The target was a type II toxin-antitoxin system HigB family toxin from the FCB group.

Target sequence: MRVISRKPLNEFARLYPDSQPGLSAWWKIMKAKSYERPSALKRDFPSASFIGGETTVFNIGGNKYRLVANIVYTMRTVFVEGVYTHIEYDRLTRAGLLGS

Starting antibody Fv, with heavy (HC) and light (LC) chains each numbered sequentially: VH: QVQLQESGPGLVKPSETLSLTCSVSGASITTNQSIWIRQPAGKGLEWIGRFSRTGELDYNPSLRSRVTMSVDTSKNQFSLKLTSVTAADTAVYYCARLEVTNRNGRIDIYWGQGTLVTVSS VL: DIQMTQSPATLSASVGDRVSITCRASQSVINYLAWYQQKPGKAPKLLIYKASNLQSGVPSRFSGSGSGSEFTLTISSLQPDDFAIYYCQQLLDVMSTFGQGTKVEIK

In silico complex, binder last:
């Protein structure tokens, strides 16, 4: 997949260093694979959540962190919205700032 | 192309109920958040309440006992009622819409032009 | 509730000046901060969303920076059209809150 961009991952890992292994693993898989539809993605990321529209949420470091991405399968492109702690993610969900 | 327009009485007597309606064109009110905000003359902005796209209502705690919001999806309108008004409720009232476009992480906030409501005898 | 504090309250400047306005949140809002310009009798106009993203149609002399709890709006070269009141708004909580405003006025 074309992934836009690594910057949110690097910035988050600077603040939360224990996220680095999970974020690096996610990046490598996404750069190496080309997913045509959500079911193909789900095989590699069984814990991924599809929360509406094109938004997909990945668990990083178990349940500690969330990577939120918009995935456009027709473009084979992943837009990283951000990486959040579990608490931050819950606040954003409540505020209606994630998903369509 | 999304447009919001406030409507309602510009003058309200003390102790009565302020009632406003926001008409939305160019988008459905069920697809994003609908918000009321007010601004007293020469003062800052105060969030009143919102109606989420999933049907949740949330109010500013300082106003909660006096505020009711409602939605009419068939008319693509949402409304504000504020009971027991005083001179302190004199303000420009804005309706607003918050849109989130996840593909690029874009947030758009559309404002109505505002309507002045004066609370006076 | 997340309190938003702007400084300065008033800023006197000349055309061509570089000006900066700061906004501090009582707790982290990540990057979920918006900046607005408001002129008399007008609704607030969105300038910046998510701390640093320029809204479409806003001049490039406007820029936003910061994350967490401290944010800055910068106007690189002040123009006559930029004399207005500026507000920050946090978008992280359901109850959104605004800074008290910064009036940018002619020196």
């Amino acid at each position: 997949m074309r992934v836009i961009s690594r910057k949110p991952l690097n910035e988050f890992a600077r603040l939360y260093p224990d996220s680095q292994p999970g974020l690096s693993a996610w990046w490598k898989i996404m750069k190496a694979k080309s997913y045509e539809r959500p079911s193909a993605l789900k095989r590699d990321f069984p814990s991924a959540s599809f929360i509406g529209g094109e938004t997909t949420v990945f668990n990083i470091g178990g349940n500690k962190y969330r990577l939120v991405a918009n995935i456009v399968y027709t473009m084979r492109t992943v837009f990283v919205e951000g990486v959040y702690t579990h608490i931050e993610y819950d606040r954003l969900t409540r505020a209606g700032l994630l998903g369509s | 192309q999304v447009q919001l327009q406030e409507s309602g009485p510009g003058l309200v007597k003390p102790s009565e109920t302020l009632s406003l309606t926001c008409s939305v064109s160019g988008a459905s009110i069920t697809t994003n958040q609908s918000i009321w905000i007010r601004q007293p003359a020469g003062k800052g902005l105060e969030w009143i309440g919102r109606f989420s796209r999933t049907g949740e209502l949330d109010y500013n705690p300082s106003l909660r006992s006096r505020v009711t919001m409602s939605v009419d999806t068939s008319k693509n309108q949402f409304s504000l009622k504020l009971t027991s008004v005083t001179a302190a409720d004199t303000a420009v009232y804005y309706c607003a819409r918050l849109e989130v476009t996840n593909r690029n992480g874009r947030i758009d906030i559309y404002w109505g032009q505002g309507t002045l409501v004066t609370v006076s005898s | 509730d997340i309190q938003m504090t702007q400084s300065p309250a008033t800023l006197s400047a000349s055309v061509g000046d570089r000006v900066s306005i700061t906004c501090r949140a009582s707790q982290s809002v990540i990057n979920y901060l918006a900046w607005y310009q408001q002129k008399p009798g007008k609704a607030p106009k969105l300038l910046i969303y998510k701390a640093s993203n320029l809204q479409s149609g806003v001049p490039s002399r406007f820029s936003g920076s910061g994350s967490g709890s401290e944010f800055t709006l910068t106007i690189s070269s002040l123009q006559p059209d930029d004399f207005a009141i500026y507000y920050c708004q946090q978008l992280l909580d359901v109850m959104s809150t605004f800074g008290q405003g910064t009036k940018v006025e002619i020196k």

All structures and binding outcomes here were predicted from modeled interfaces, not measured.

Trial 1 made HC R50K, LC Y32H and LC D93S in the starting template. HC Arg50 (CDR-H2) had hydrogen-bonded to the target's Arg94 backbone. LC Tyr32 (CDR-L1) had hydrogen-bonded to target Tyr84 and packed against Leu92 and Leu97, while LC Asp93 (CDR-L3) paired with target Arg91. The set was predicted to be unfavorable for binding. The lysine and histidine found new hydrogen bonds, which apparently did not repay the lost salt bridge and Leu97 packing.

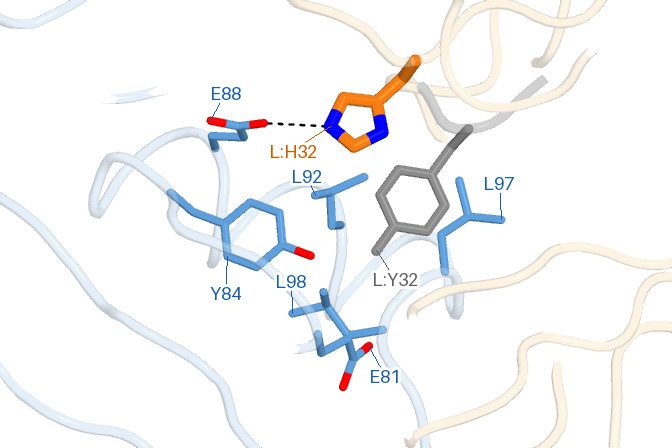
LC Y32H near target Tyr84, Glu88 and Leu92, with the old side chain gray, the new one orange and target residues blue. Here and below, any dashes link polar atoms that lie close in one sampled model; the text goes by what most predictions agree on, which may be fewer bonds.

Trial 2 combined HC N102G and LC D93E. HC Asn102 (CDR-H3) had touched target Gly99 and bonded through its backbone to Asn70; LC Asp93 had paired with target Arg91. Carrying both, the binder was predicted to bind better and became the template. The backbone bond and salt bridge survived. A more flexible loop or a longer acid may have helped, though no added contact explained the gain.

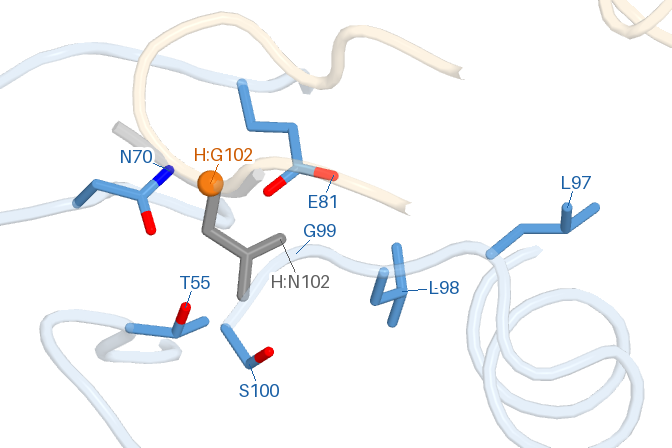
HC N102G near target Asn70 and Gly99.

Trial 3 made LC Q27R, Y32A and L92K. LC Gln27 had hydrogen-bonded to target Arg91, and LC Tyr32 and Leu92 had both packed against target Leu92. The template was expected to remain the better binder. The antibody docked differently, with its new arginine pairing with target Glu54, probably because its hydrophobic grip on the helix was gone.

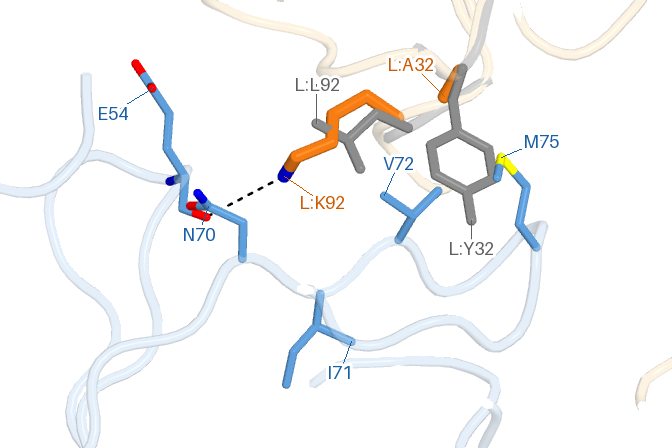
LC L92K and Y32A near target Glu54, Val72 and Met75, with the old binder overlaid on the new pose.

Trial 4 introduced LC Y32V and L91V, at two residues that had packed against target Leu97. Predicted affinity was severely compromised. LC Val32 touched only Leu97, LC Val91 hardly reached it, and several HC contacts vanished. Valines seemed too short to enclose this leucine.

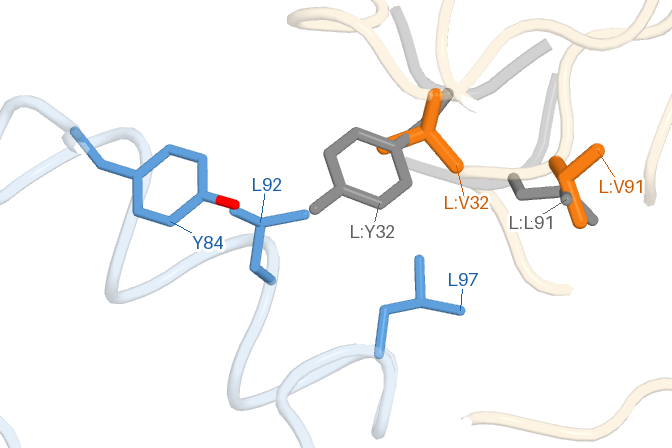
LC Y32V and L91V near target Tyr84, Leu92 and Leu97.

Trial 5 paired HC R50D with V100Q, replacing the arginine bonded to the target's Arg94 backbone and a CDR-H3 valine resting on target Leu97. The variant was predicted to lose much affinity. The aspartate gained a salt bridge with target Arg94 and the glutamine a hydrogen bond to Arg91, but in a different pose. Complementary charge apparently could not replace the original fit.

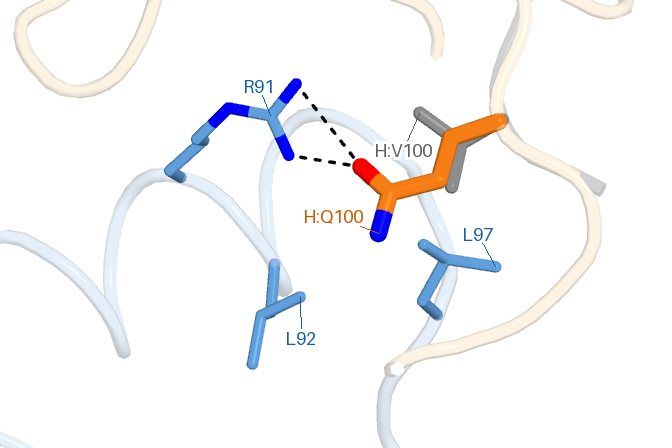
HC V100Q near target Arg91, Leu92 and Leu97, with the old binder overlaid on the new pose.

Trial 6 made HC L98F and V100A, both at contacts with target Leu97. The pair was unfavorable for predicted binding. Both new residues still touched Leu97, so shape may have mattered as well as hydrophobicity.

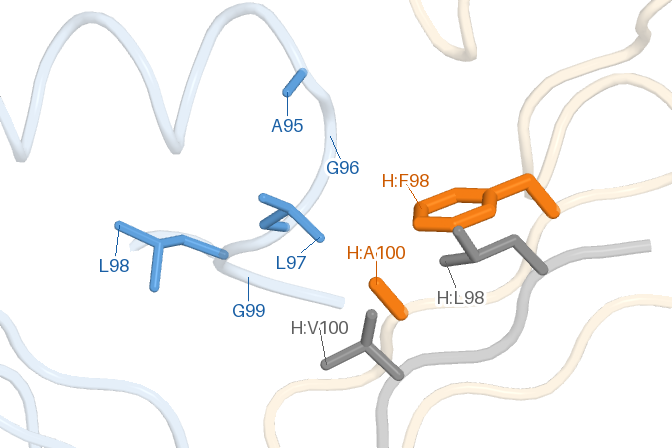
HC V100A and L98F around target Leu97.

Trial 7 combined HC R103K and LC L92K. HC Arg103 had paired with target Glu54 and lain against Val72 and Phe79; LC Leu92 had packed against target Arg91 and Leu92. With both lysines, the binder was modeled to bind far worse. HC Lys103 only grazed the target, while LC Lys92 sat near target Arg91, probably trading packing for repulsion.

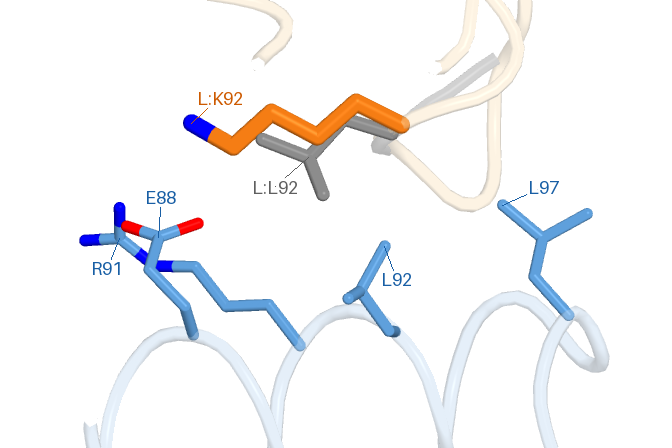
LC L92K near target Arg91 and Leu92.

Trial 8 made HC R50Y, LC L91W and LC L92E, at residues contacting target Arg94, Leu97 and the Arg91/Leu92 pair, respectively. The template was predicted to be much the better binder. No reliable pose emerged, so crowding by the two aromatic rings was only a possible explanation.

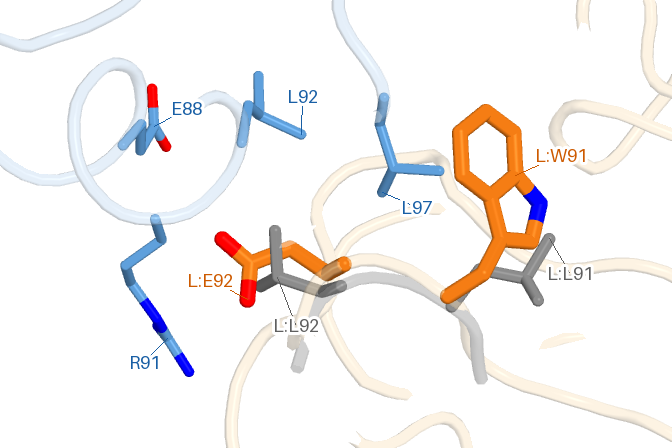
LC L92E and L91W near target Arg91, Leu92 and Leu97, with the variant overlaid on the earlier pose.

Trial 9 introduced LC Y32F and K50M. LC Tyr32 had offered its hydroxyl to target Tyr84, and LC Lys50 (CDR-L2) had just reached target Glu81. Computed affinity fell sharply. The phenylalanine kept the packing without the hydrogen bond, and the methionine made no lasting contact. Losing the hydroxyl, the charge near Glu81, or both could have been responsible.

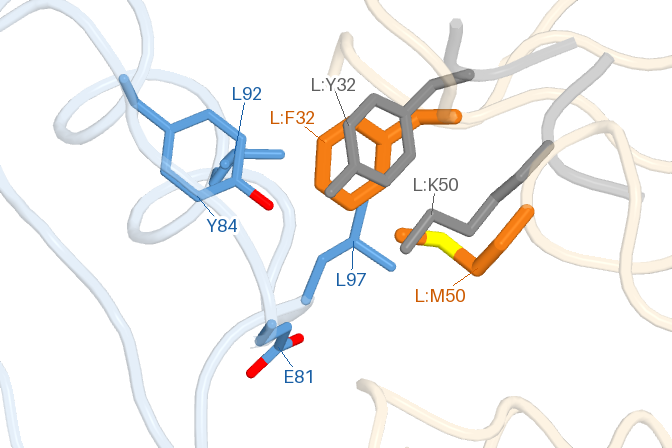
LC Y32F and K50M near target Glu81, Tyr84 and Leu97.

Trial 10 made HC R50G and LC S28A, at the residue bonded to the target's Arg94 backbone and one that brushed target Arg91. The variant was expected to lose affinity. LC Ala28 gained a backbone bond to Arg91, but the glycine made no stable contact, and packing on target Arg94 and Leu97 thinned. The arginine may have steadied its neighbors.

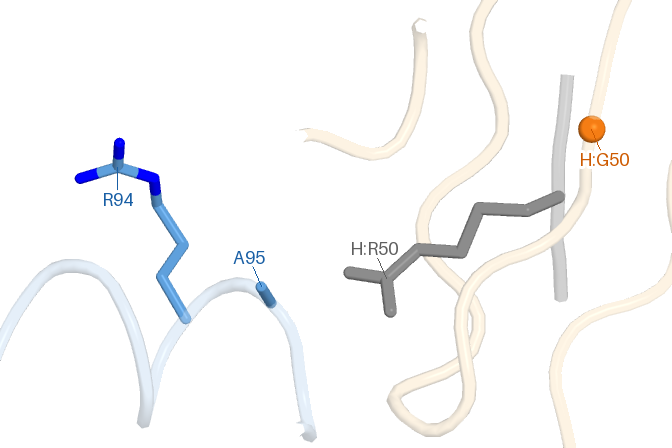
HC R50G near target Arg94 and Ala95.

Trial 11 combined HC L98H and LC Q27N, whose original residues touched target Leu97 and Arg91, respectively. These substitutions were predicted to be unfavorable. Neither held a contact: histidine was probably too polar for the leucine, and asparagine too short for the arginine.

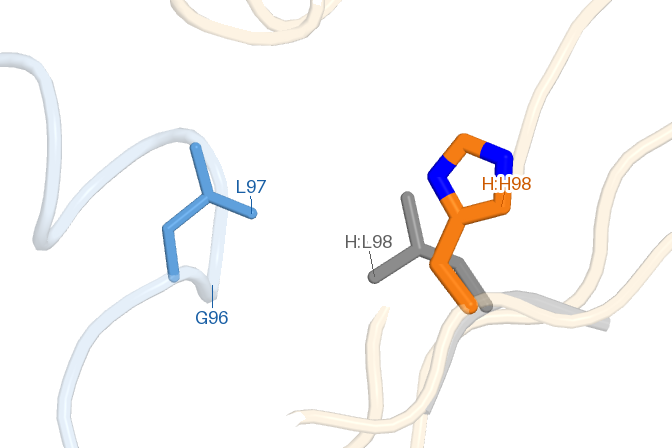
HC L98H near target Gly96 and Leu97.

Trial 12 made HC G102T, HC R103T and LC I30W. The old residues had supplied a backbone bond to target Asn70, the salt bridge with Glu54 and packing on Glu88. Carrying all three, the binder was predicted to bind like the template, which was retained. Both threonines packed on target Asn70, and the tryptophan spread across Glu88, Arg91 and Leu92. This may have offset the loss of the salt bridge and of hydrogen bonds to target Tyr84 and Arg91.

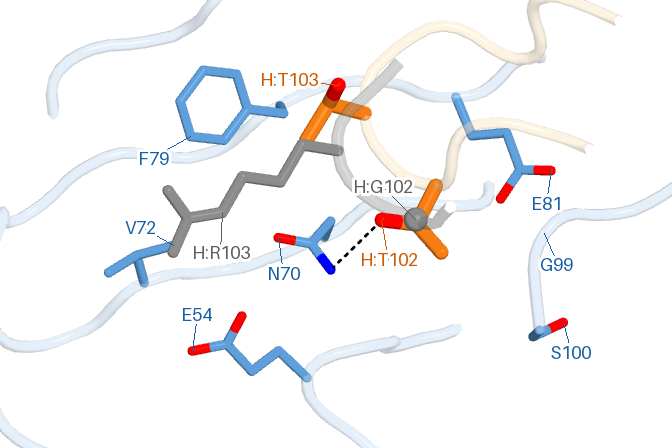
HC R103T and G102T near target Glu54, Asn70 and Phe79.

Trial 13 paired HC G102S with LC L91V, at the backbone contact with target Asn70 and a packing contact with Leu97. The template was expected to bind far better. The serine kept the bond, but the valine scarcely reached Leu97, and HC Leu98 lost its hold there too. The resemblance to trial 4 pointed toward L91V, although it was never tested alone.

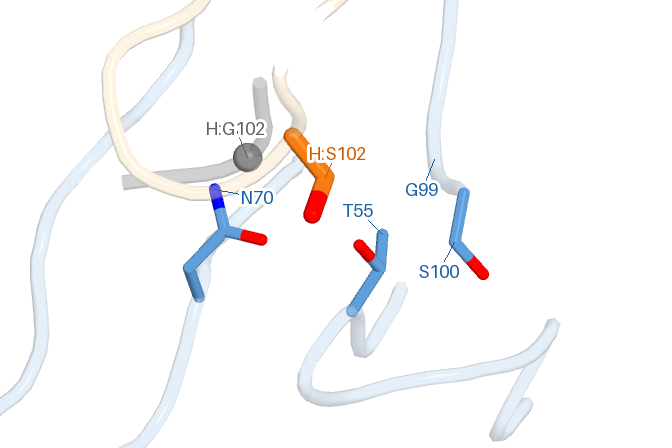
HC G102S near target Asn70 and Gly99.

Trial 14 made HC N32G, L98M and N104G. The leucine had packed against target Leu97, while neither asparagine, in CDR-H1 or CDR-H3, had a stable contact. Predicted affinity improved, and this variant became the template. HC Met98 kept the packing and HC Gly104 added a backbone bond to target Asn70. The flexible methionine or a closer approach of the loop could have contributed.

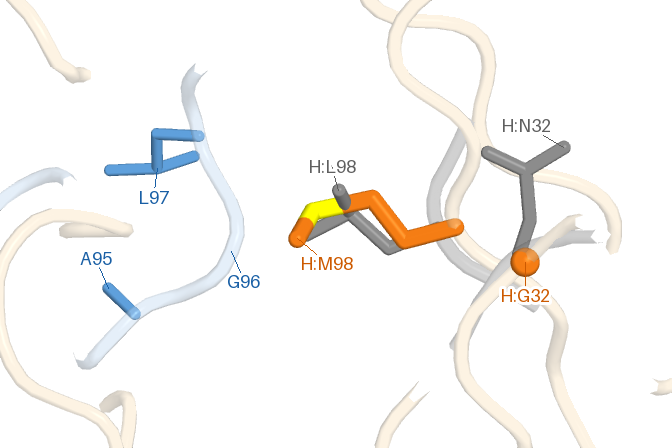
HC L98M and N32G near target Ala95, Gly96 and Leu97.

Trial 15 introduced HC R50P and G102P, replacing the arginine bonded to the target's Arg94 backbone and a glycine now only skimming target Asn70. The variant was predicted to lose a great deal of affinity. The pose changed, leaving HC Pro50 without a steady partner and HC Pro102 against target Phe79. Proline is rigid and donates no hydrogen bond, which probably suited these sites poorly.

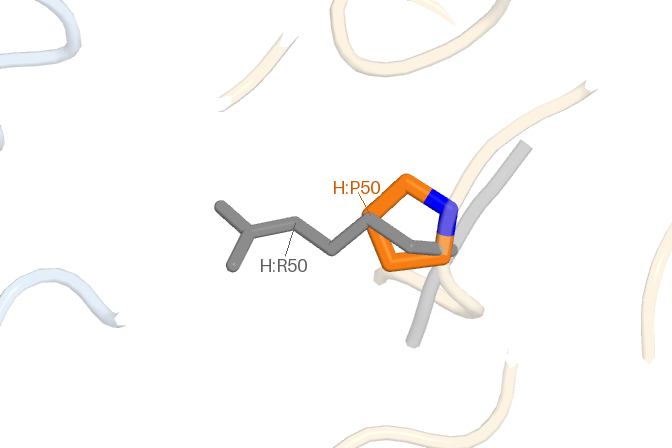
HC R50P with the old binder overlaid on the new pose and no target residue close enough to draw.

Trial 16 combined HC T101S and R103K. The threonine had no regular partner, and the arginine had contacted target Glu54, Val72 and Phe79. The pair was favorable for predicted binding and entered the template. HC Lys103 packed against target Glu54, and the backbones of HC Gly102 and Gly104 both bonded to that residue. The loop appeared to have resettled around it, suggesting that R103K depended on context and that LC L92K may have caused the loss in trial 7.

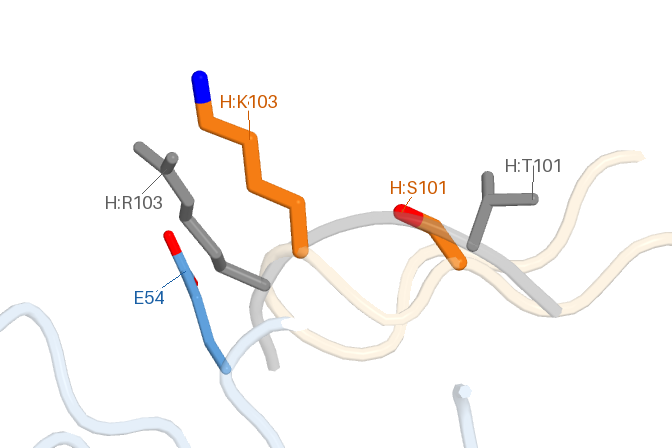
HC R103K and T101S near target Glu54, with the old binder overlaid on the new pose.

Trial 17 made LC I30V, L91I and L92D. LC Ile30 had packed on target Tyr84 and Glu88, LC Leu91 had grazed target Ala95 and Leu97, and LC Leu92 had rested on target Arg91. With these substitutions, the binder was modeled to bind far worse. The aspartate gained a salt bridge with Arg91 and the isoleucine packed on Leu97, but the valine lost its packing and CDR-H3 let go of target Glu54. Those losses likely outweighed the gains.

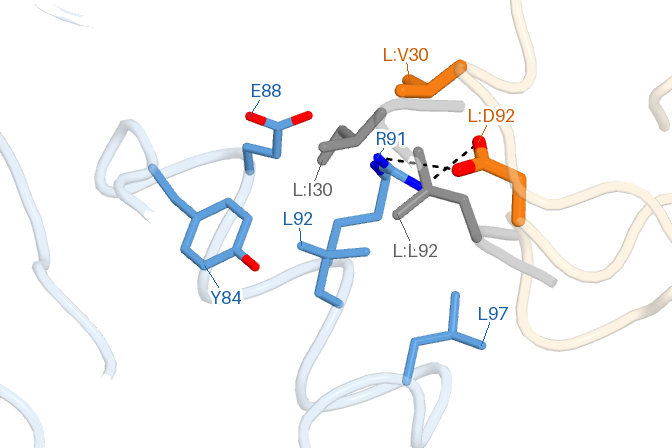
LC L92D and I30V near target Tyr84, Glu88 and Arg91.

Trial 18 made HC M98L and G105N. The methionine had packed on target Leu97, and the glycine had lain at the edge of target Asn70 and Glu81. The template was predicted to remain much the stronger binder. The leucine only brushed Leu97, HC Val100 lost target Leu98 and Gly99, and HC Gly102 lost its bond to Glu54, although HC Lys103 gained a salt bridge there. Either substitution could have displaced the loop.

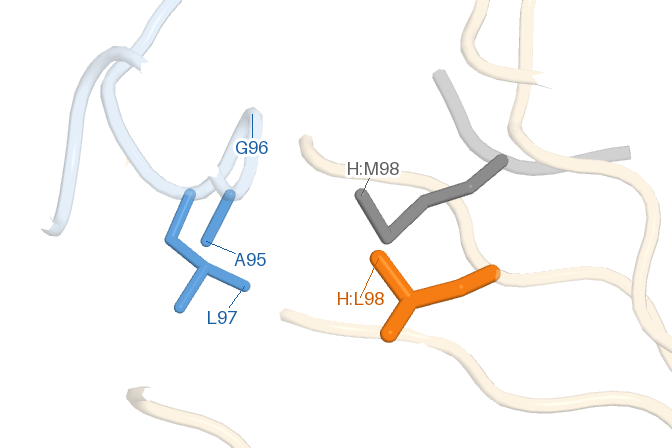
HC M98L near target Ala95, Gly96 and Leu97.

The best design came from trial 16 and carried HC N32G, L98M, T101S, N102G, R103K and N104G, plus LC D93E. Its modeled interface was confident, and it was predicted to bind far better than the starting antibody.

Final sequence: VH: QVQLQESGPGLVKPSETLSLTCSVSGASITTGQSIWIRQPAGKGLEWIGRFSRTGELDYNPSLRSRVTMSVDTSKNQFSLKLTSVTAADTAVYYCARMEVSGKGGRIDIYWGQGTLVTVSS VL: DIQMTQSPATLSASVGDRVSITCRASQSVINYLAWYQQKPGKAPKLLIYKASNLQSGVPSRFSGSGSGSEFTLTISSLQPDDFAIYYCQQLLEVMSTFGQGTKVEIK

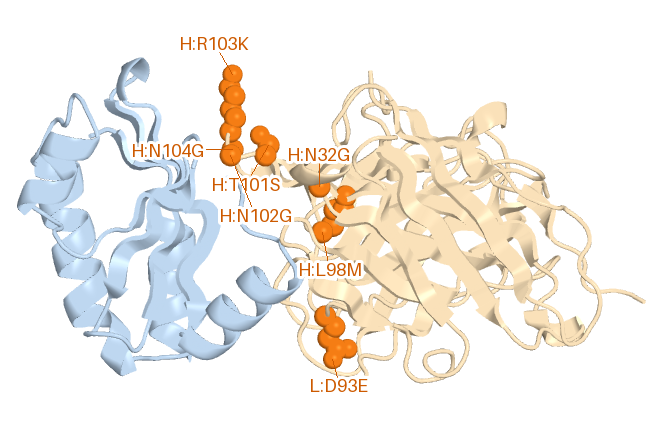
The whole final complex, with the target pale blue, the binder pale orange and side chains that differ from the start as orange spheres.

Overall, the predictions favored hydrophobic cover for target Leu97, supplied by HC Met98, HC Val100 and LC Tyr32, with leucine kept nearby at LC 91. Along the target's Glu88 to Ala95 helix, they favored nonpolar side chains at LC 30, 92 and 94. The preferred polar contacts joined LC Tyr32 to target Tyr84, LC Lys50 to target Glu81, HC Asp58 to target Arg94, and HC Arg50 and Gln33 to the target backbone at Arg94 and Ala95. At target Glu54, they favored a glycine-rich CDR-H3 that bonded through its backbone.

The predictions disfavored variants that replaced HC Arg50 or LC Tyr32, shortened LC Leu91, charged LC 92, or put polar residues at HC 98 or 100. Because substitutions were always tested in groups, each preference remained an inference, but new salt bridges repeatedly failed to make up for disturbed packing.